The starting design was a 73-residue minibinder that laid its second and third helices against a DUF2283 domain-containing protein from an unclassified Pseudomonas. All structures and binding outcomes here came from computation, and none was measured.

Target sequence: MTTQITNNPDSNSAYMKLSKEKIAYTLPIDEGVLADYDKNGIVVGIEVIFFSQWKNLNWSELQAKAMQKTKGSAQKPIPKMSK

Starting binder sequence: PSDLERLEEAVNEYKKMLQRMFGISEEEADEIFKDAERDLKRIMEEEGMPFERALFLLRIFFLVQARILEAQQ

Backbone model:
Amino acid sequence: MTTQITNNPDSNSAYMKLSKEKIAYTLPIDEGVLADYDKNGIVVGIEVIFFSQWKNLNWSELQAKAMQKTKGSAQKPIPKMSK
Amino acid sequence: PSDLERLEEAVNEYKKMLQRMFGISEEEADEIFKDAERDLKRIMEEEGMPFERALFLLRIFFLVQARILEAQQ
């Protein structure tokens, strides 16, 4: 696993590089979150944009889902994604 | 507790979540988070990133890693 996280203050964003493979295409996976994929459809990077929506984001709901104790595999830990 | 200590605690909680959800070993969970934790701590210390922003990045990272692990099962 070769993760590298960088902060980009000029664009109010951060990038999480997950692979050295080249980016073939990029898709939004949530508001302000873009996933970069290689030619085989494997995630190689994630761009996070800190919109002013930080003040409007329902942090308590997201935090509860992410920090919720897991009782088994029936819980859906994956956030709802737009295609 | 300092912001760095709070980040360490959050990382530990997420490692345990991945272990419970996907049955991965403690060593594999450590490997998943070690570089991300190192980088977030560095950014907090050297660039002054507030804890809330670092935690947001950590949560996004966790959700993506969970999705990757789910796809592998």
């Amino acid at each position: 696993m070769t993760t590298q996280i960088t902060n980009n203050p000029d664009s109010n964003s951060a990038y999480m590089k997950l692979s050295k493979e080249k980016i073939a295409y990029t898709l939004p996976i949530d508001e302000g979150v873009l996933a970069d994929y290689d030619k085989n459809g494997i995630v190689v990077g994630i761009e996070v944009i800190f919109f002013s929506q930080w003040k409007n984001l329902n942090w308590s709901e997201l935090q509860a889902k992410a920090m919720q104790k897991t009782k088994g595999s029936a819980q859906k830990p994956i956030p709802k994604m737009s295609k | 507790p300092s912001d760095l200590e709070r980040l360490e605690e959050a990382v530990n909680e997420y490692k345990k979540m991945l272990q419970r959800m996907f049955g991965i070993s403690e060593e594999e969970a450590d490997e998943i988070f070690k570089d991300a934790e190192r980088d977030l701590k560095r950014i907090m210390e050297e660039e002054g990133m507030p804890f809330e922003r670092a935690l947001f990045l950590l949560r996004i990272f966790f959700l993506v890693q969970a999705r990757i692990l789910e796809a592998q099962q």

Helix 2 ran along target residues T3 to N7, with binder D35 and D39 hydrogen-bonding to their backbone. Helix 3 covered a largely hydrophobic surface that included target A14, M16, V48 and F50. Each trial was compared with the parent, the best design up to that point.

The first trial changed I to F at position 43 in binder helix 2, where I43 rested on target I5, T6 and N7. The variant ranked far worse and had no reliable pose. A rigid aromatic ring may have been too bulky to lie against this strand.

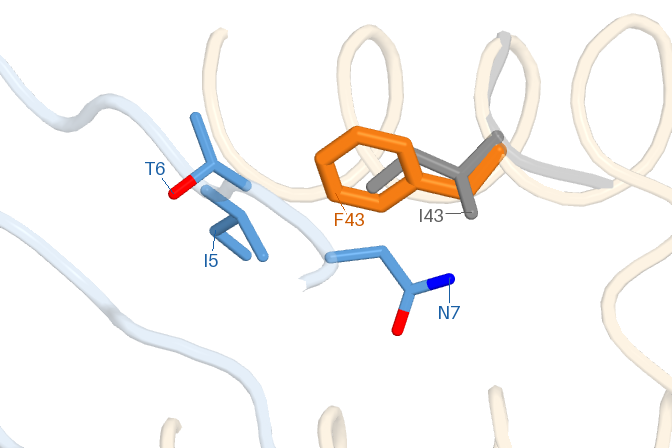
I to F at position 43 beside target I5, T6 and N7, with the old side chain gray, the new one orange and target residues blue. In every panel, a dashed line is a polar contact in that particular model; only those that persist from model to model count as bonds in the text.

Next came E to R at position 70 in helix 3, where E70 had no lasting contact with the target. Predicted affinity fell sharply, and the binder could not be placed with confidence. The contacts did not explain why.

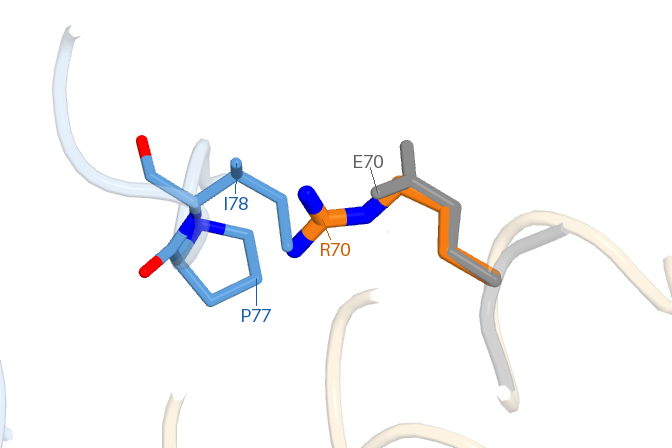
E to R at position 70, with target P77 and I78.

The mutation E to M at position 31 replaced a helix 2 residue that also lacked a steady partner. It ranked much worse, leaving the pose uncertain, again for no reason visible at the interface.

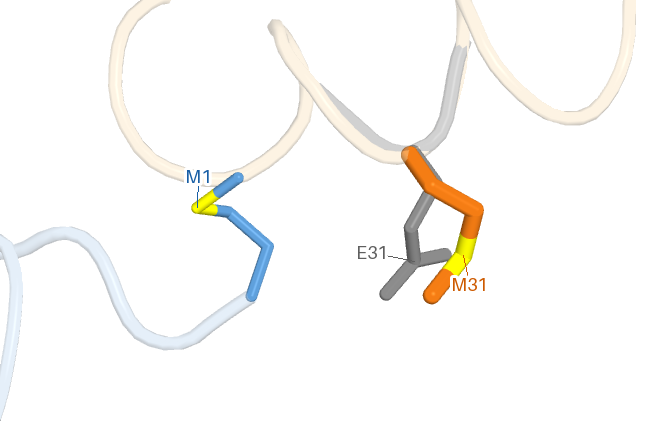
E to M at position 31, with target M1.

Two helix 2 mutations followed, R to K at position 38 and L to H at position 40. R38 only grazed target T3, while L40 lay against target I5. Predicted affinity dropped steeply and no dependable pose emerged. Polar histidine is a plausible misfit beside isoleucine, though the two changes were not separated.

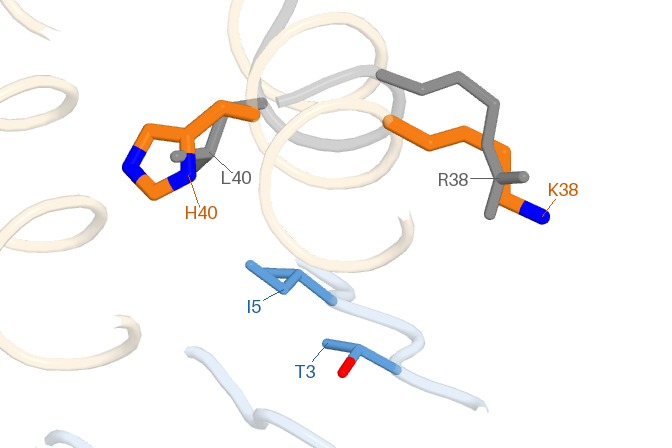
L to H at position 40 and R to K at position 38, with target T3 and I5.

In helix 3, E to D at position 52 shortened a side chain that brushed target W54. The design ranked far worse, with its placement unresolved. So light a contact hardly explained this, although aspartate's weaker preference for helices may have contributed.

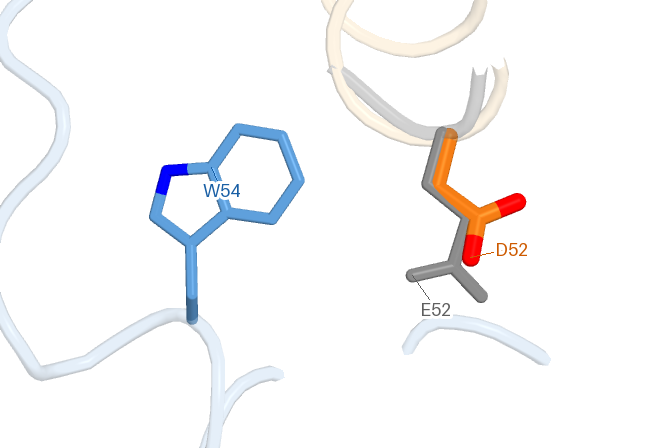
E to D at position 52, with target W54.

One trial combined E to R at position 31, E to L at position 47 and E to Q at position 70. Of these glutamates, only E47 had a steady partner, hydrogen-bonding to target N7. Predicted affinity fell a long way, and no pose was trustworthy. Leucine cannot make that bond, but any of the three could have been responsible.

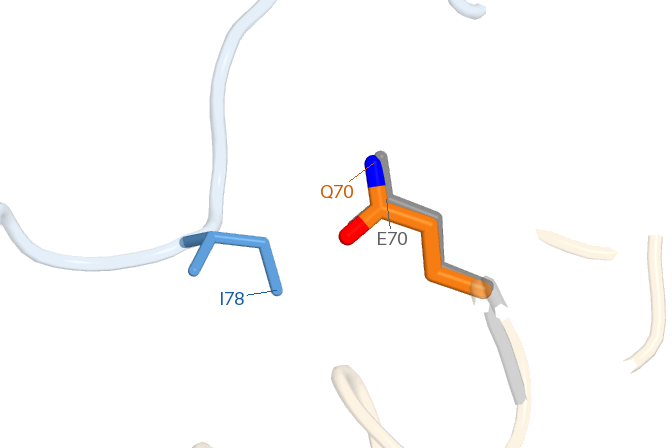
E to Q at position 70, with target I78.

Then came R to A at position 67 in helix 3, where R67 made only glancing contact with target I78. This ranked better and became the parent. The pose shifted, with binder A67 settling against target M67 and binder I68 reaching target V43. Removing a long, charged side chain probably let this end of the helix approach nonpolar surface.

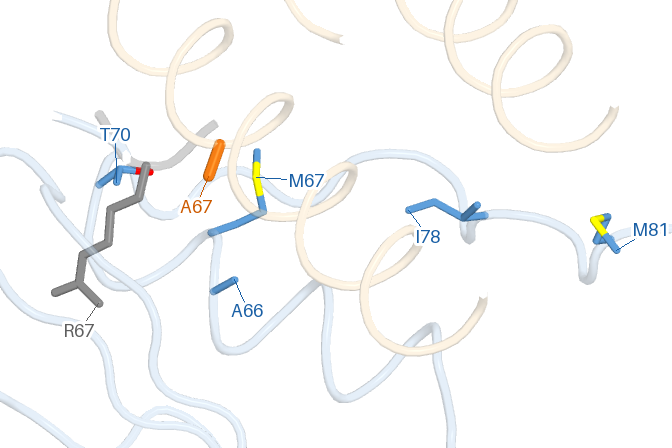
R to A at position 67, with target A66, M67, T70, I78 and M81.

On that parent, a trial made Y to M at position 14, L to E at position 57 and I to F at position 60. Y14, in helix 1, had no regular target contact. Binder L57 sat on target A14, V48 and F50, and I60 on target M16, V33 and V48. The variant ranked far worse and lacked a credible pose. Burying a charge or crowding this hydrophobic patch with a ring could each have done the damage.

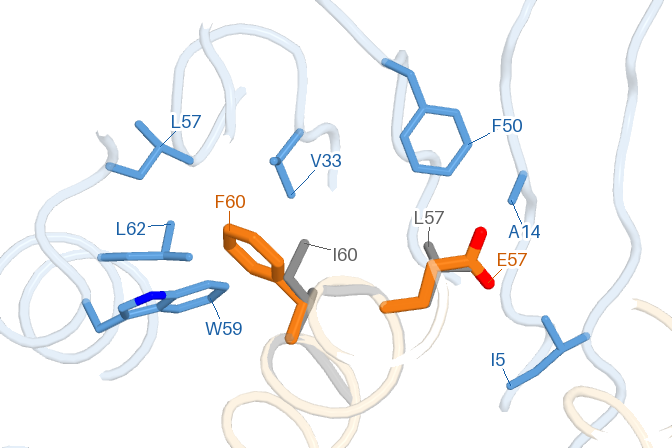
I to F at position 60 and L to E at position 57, with target residues including A14, V33 and F50.

The next pair, both in helix 3, was F to L at position 56 and A to I at position 66. F56 spanned target V48, F50, W54, L57 and W59, whereas A66 had no stable partner. Predicted affinity rose, and both mutations were carried forward. L56 kept target F50, W54 and L57, and I66 just reached target Q63. The smaller leucine may have fitted more easily despite touching less, but neither mutation was tested alone.

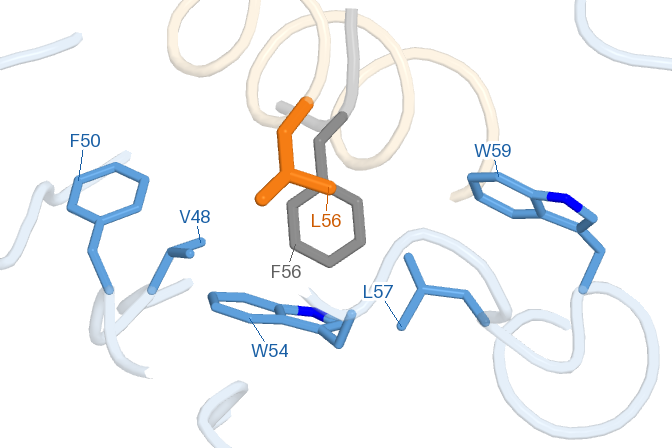
F to L at position 56, with target V48, F50, W54, L57 and W59.

Helix 3 then received R to F at position 53, Q to I at position 65 and E to A at position 70. In the parent, R53 hydrogen-bonded to target N12 and leaned on target F50, and Q65 touched target M1. E70 by now hydrogen-bonded to target Q63 and lay against target M67. The result ranked much worse, with no secure placement. Neither hydrogen bond could be made by the new side chains, which may have mattered.

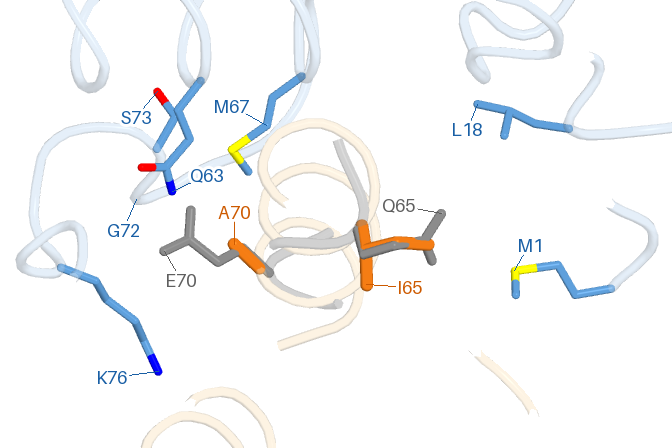
E to A at position 70 and Q to I at position 65, with target residues including M1, Q63 and M67.

The same sites, with the same contacts, were next given R to Q at position 53, Q to M at position 65 and E to R at position 70. Predicted affinity was essentially unchanged, so the parent stayed. Q53 kept target F50, R70 kept target M67, and M65 added target L18 alongside M1. Both hydrogen bonds disappeared, so neither was indispensable here, and the extra nonpolar contact may have offset their loss.

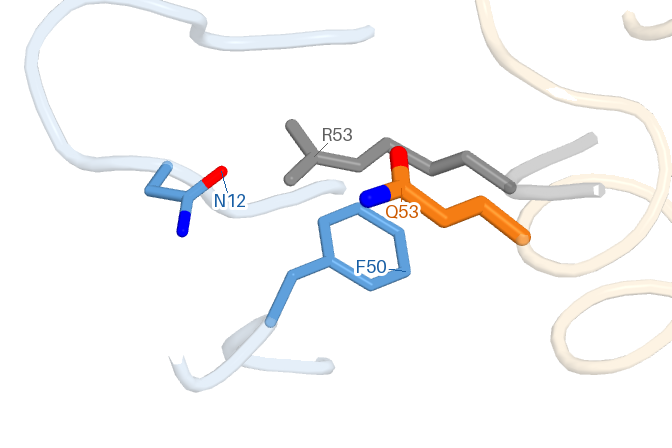
R to Q at position 53, with target N12 and F50.

Another trial joined R to A at position 53 and L to H at position 56 with E to R at position 70. Besides the R53 and E70 contacts just described, this involved L56, which lay on target F50, W54 and L57. It ranked far worse, and the pose moved. A53 touched target F50 and W54 but not N12, H56 held only target W54, and R70 had no steady partner. Binder L57 gained target M16, while binder A67 lost target M67. Histidine may have suited the nonpolar patch poorly, though its effect was not isolated.

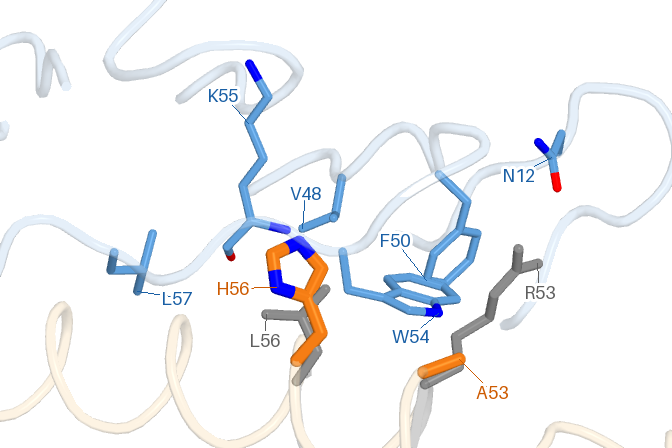
L to H at position 56 and R to A at position 53, with target residues including N12, F50 and W54.

A single mutation, E to M at position 47, replaced the hydrogen-bond partner of target N7. Predicted affinity fell heavily, and the pose became uncertain. This suggested that the asparagine's amide needs a suitable polar partner, which methionine is not.

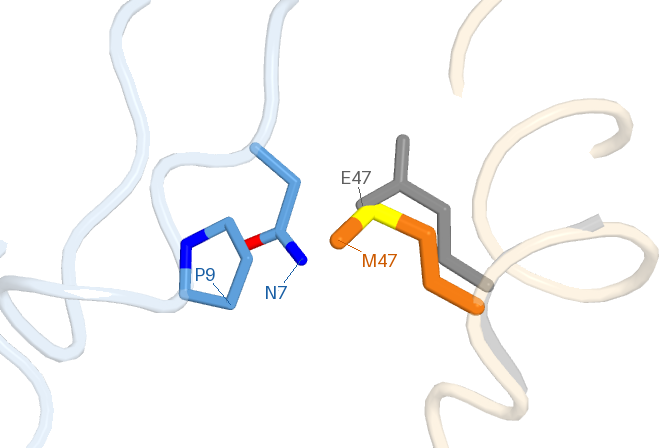
E to M at position 47, with target N7 and P9.

The following trial made M to E at position 17, Q to M at position 65 and E to R at position 70. M17, in helix 1, had no consistent target contact, Q65 touched target M1, and E70 engaged target Q63 and M67. The variant ranked better and took over as the parent. M65 lay on target M1 and L18, while E17 and R70 made no steady contacts. Methionine's flexible, nonpolar chain plausibly suited that pair. However, the mutations at 65 and 70 had earlier only broken even alongside Q53, so keeping R53 or adding E17 probably counted too.

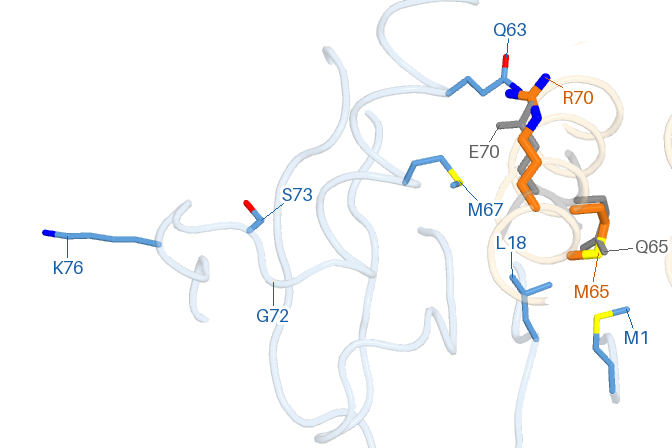
Q to M at position 65 and E to R at position 70, with target residues including M1, L18, Q63 and M67.

Three aromatics were then introduced: E to Y at position 47, R to F at position 53 and L to W at position 56. E47 had bonded to target N7, R53 had bonded to target N12, and both R53 and L56 had touched target F50. Predicted affinity declined sharply. Y47 rested on target N7 and P9, F53 on target F51 and W54, and W56 on target L57 and W59. Elsewhere, binder L57, I60 and L63 gained target M16, L62 and Q63 respectively, while binder M49 lost target N7 and I60 lost target V33. The new packing apparently could not replace the hydrogen bonds and the hold on F50.

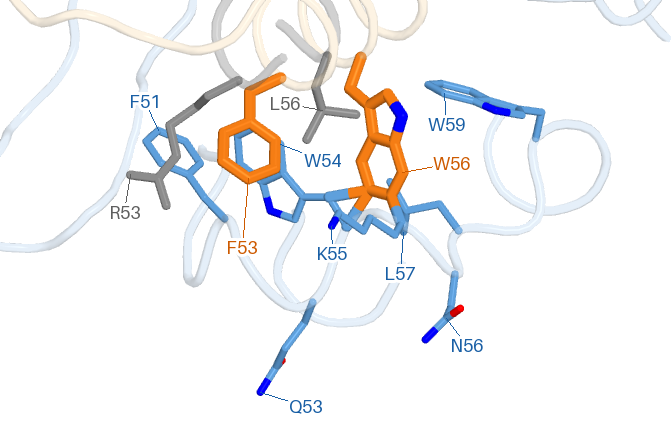
L to W at position 56 and R to F at position 53, with target residues including F51, W54, L57 and W59.

Another pairing was L to R at position 57 and R to E at position 70. Binder L57 covered target A14, V48 and F50, and R70 had no fixed partner. It ranked far worse and gave no convincing pose. Since earlier parents had carried E70, a charge in the hydrophobic patch was the likelier cause.

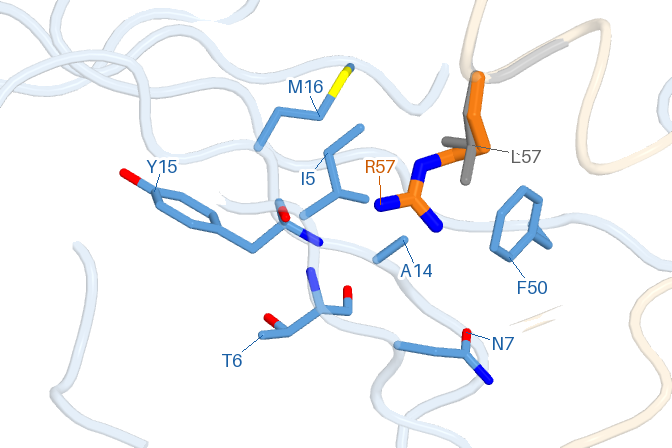
L to R at position 57, with target residues including A14, M16 and F50.

The best design overall was the parent carrying E17, L56, M65, I66, A67 and R70. It ranked far better than the start, and its interface was predicted with confidence.

Final binder sequence: PSDLERLEEAVNEYKKELQRMFGISEEEADEIFKDAERDLKRIMEEEGMPFERALLLLRIFFLVMIAILRAQQ

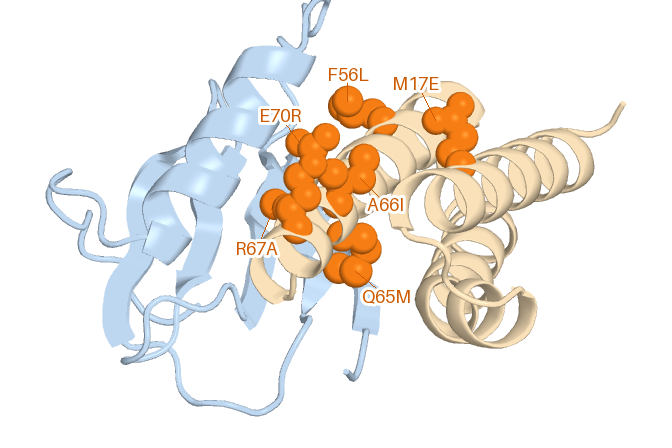
The final complex, with the target pale blue, the binder pale orange and side chains that differ from the start as orange spheres.

For this target, the predictions favor a helix 2 with aliphatic L40 and I43 against target I5, D39 bonding to that residue's backbone, and E47 bonding to target N7. On helix 3, they favor moderately sized nonpolar side chains: L56 and L57 at target F50, I60 over target M16, V33 and V48, V64 at target I46, and M65 at target M1 and L18. Binder F61 supplies a ring against target T3, M16 and L18, R53 a hydrogen bond to target N12, and position 67 does better with small alanine than with arginine.

The predictions disfavor phenylalanine at 43 and nonpolar replacements at 47. On weaker evidence from combined mutations, they also argue against either charge at 57, histidine at 40 or 56, and new bulky rings at 53, 56 or 60. Position 70 depended on context, and the results at 31 and 52 showed that residues with little or no target contact were not necessarily free to change.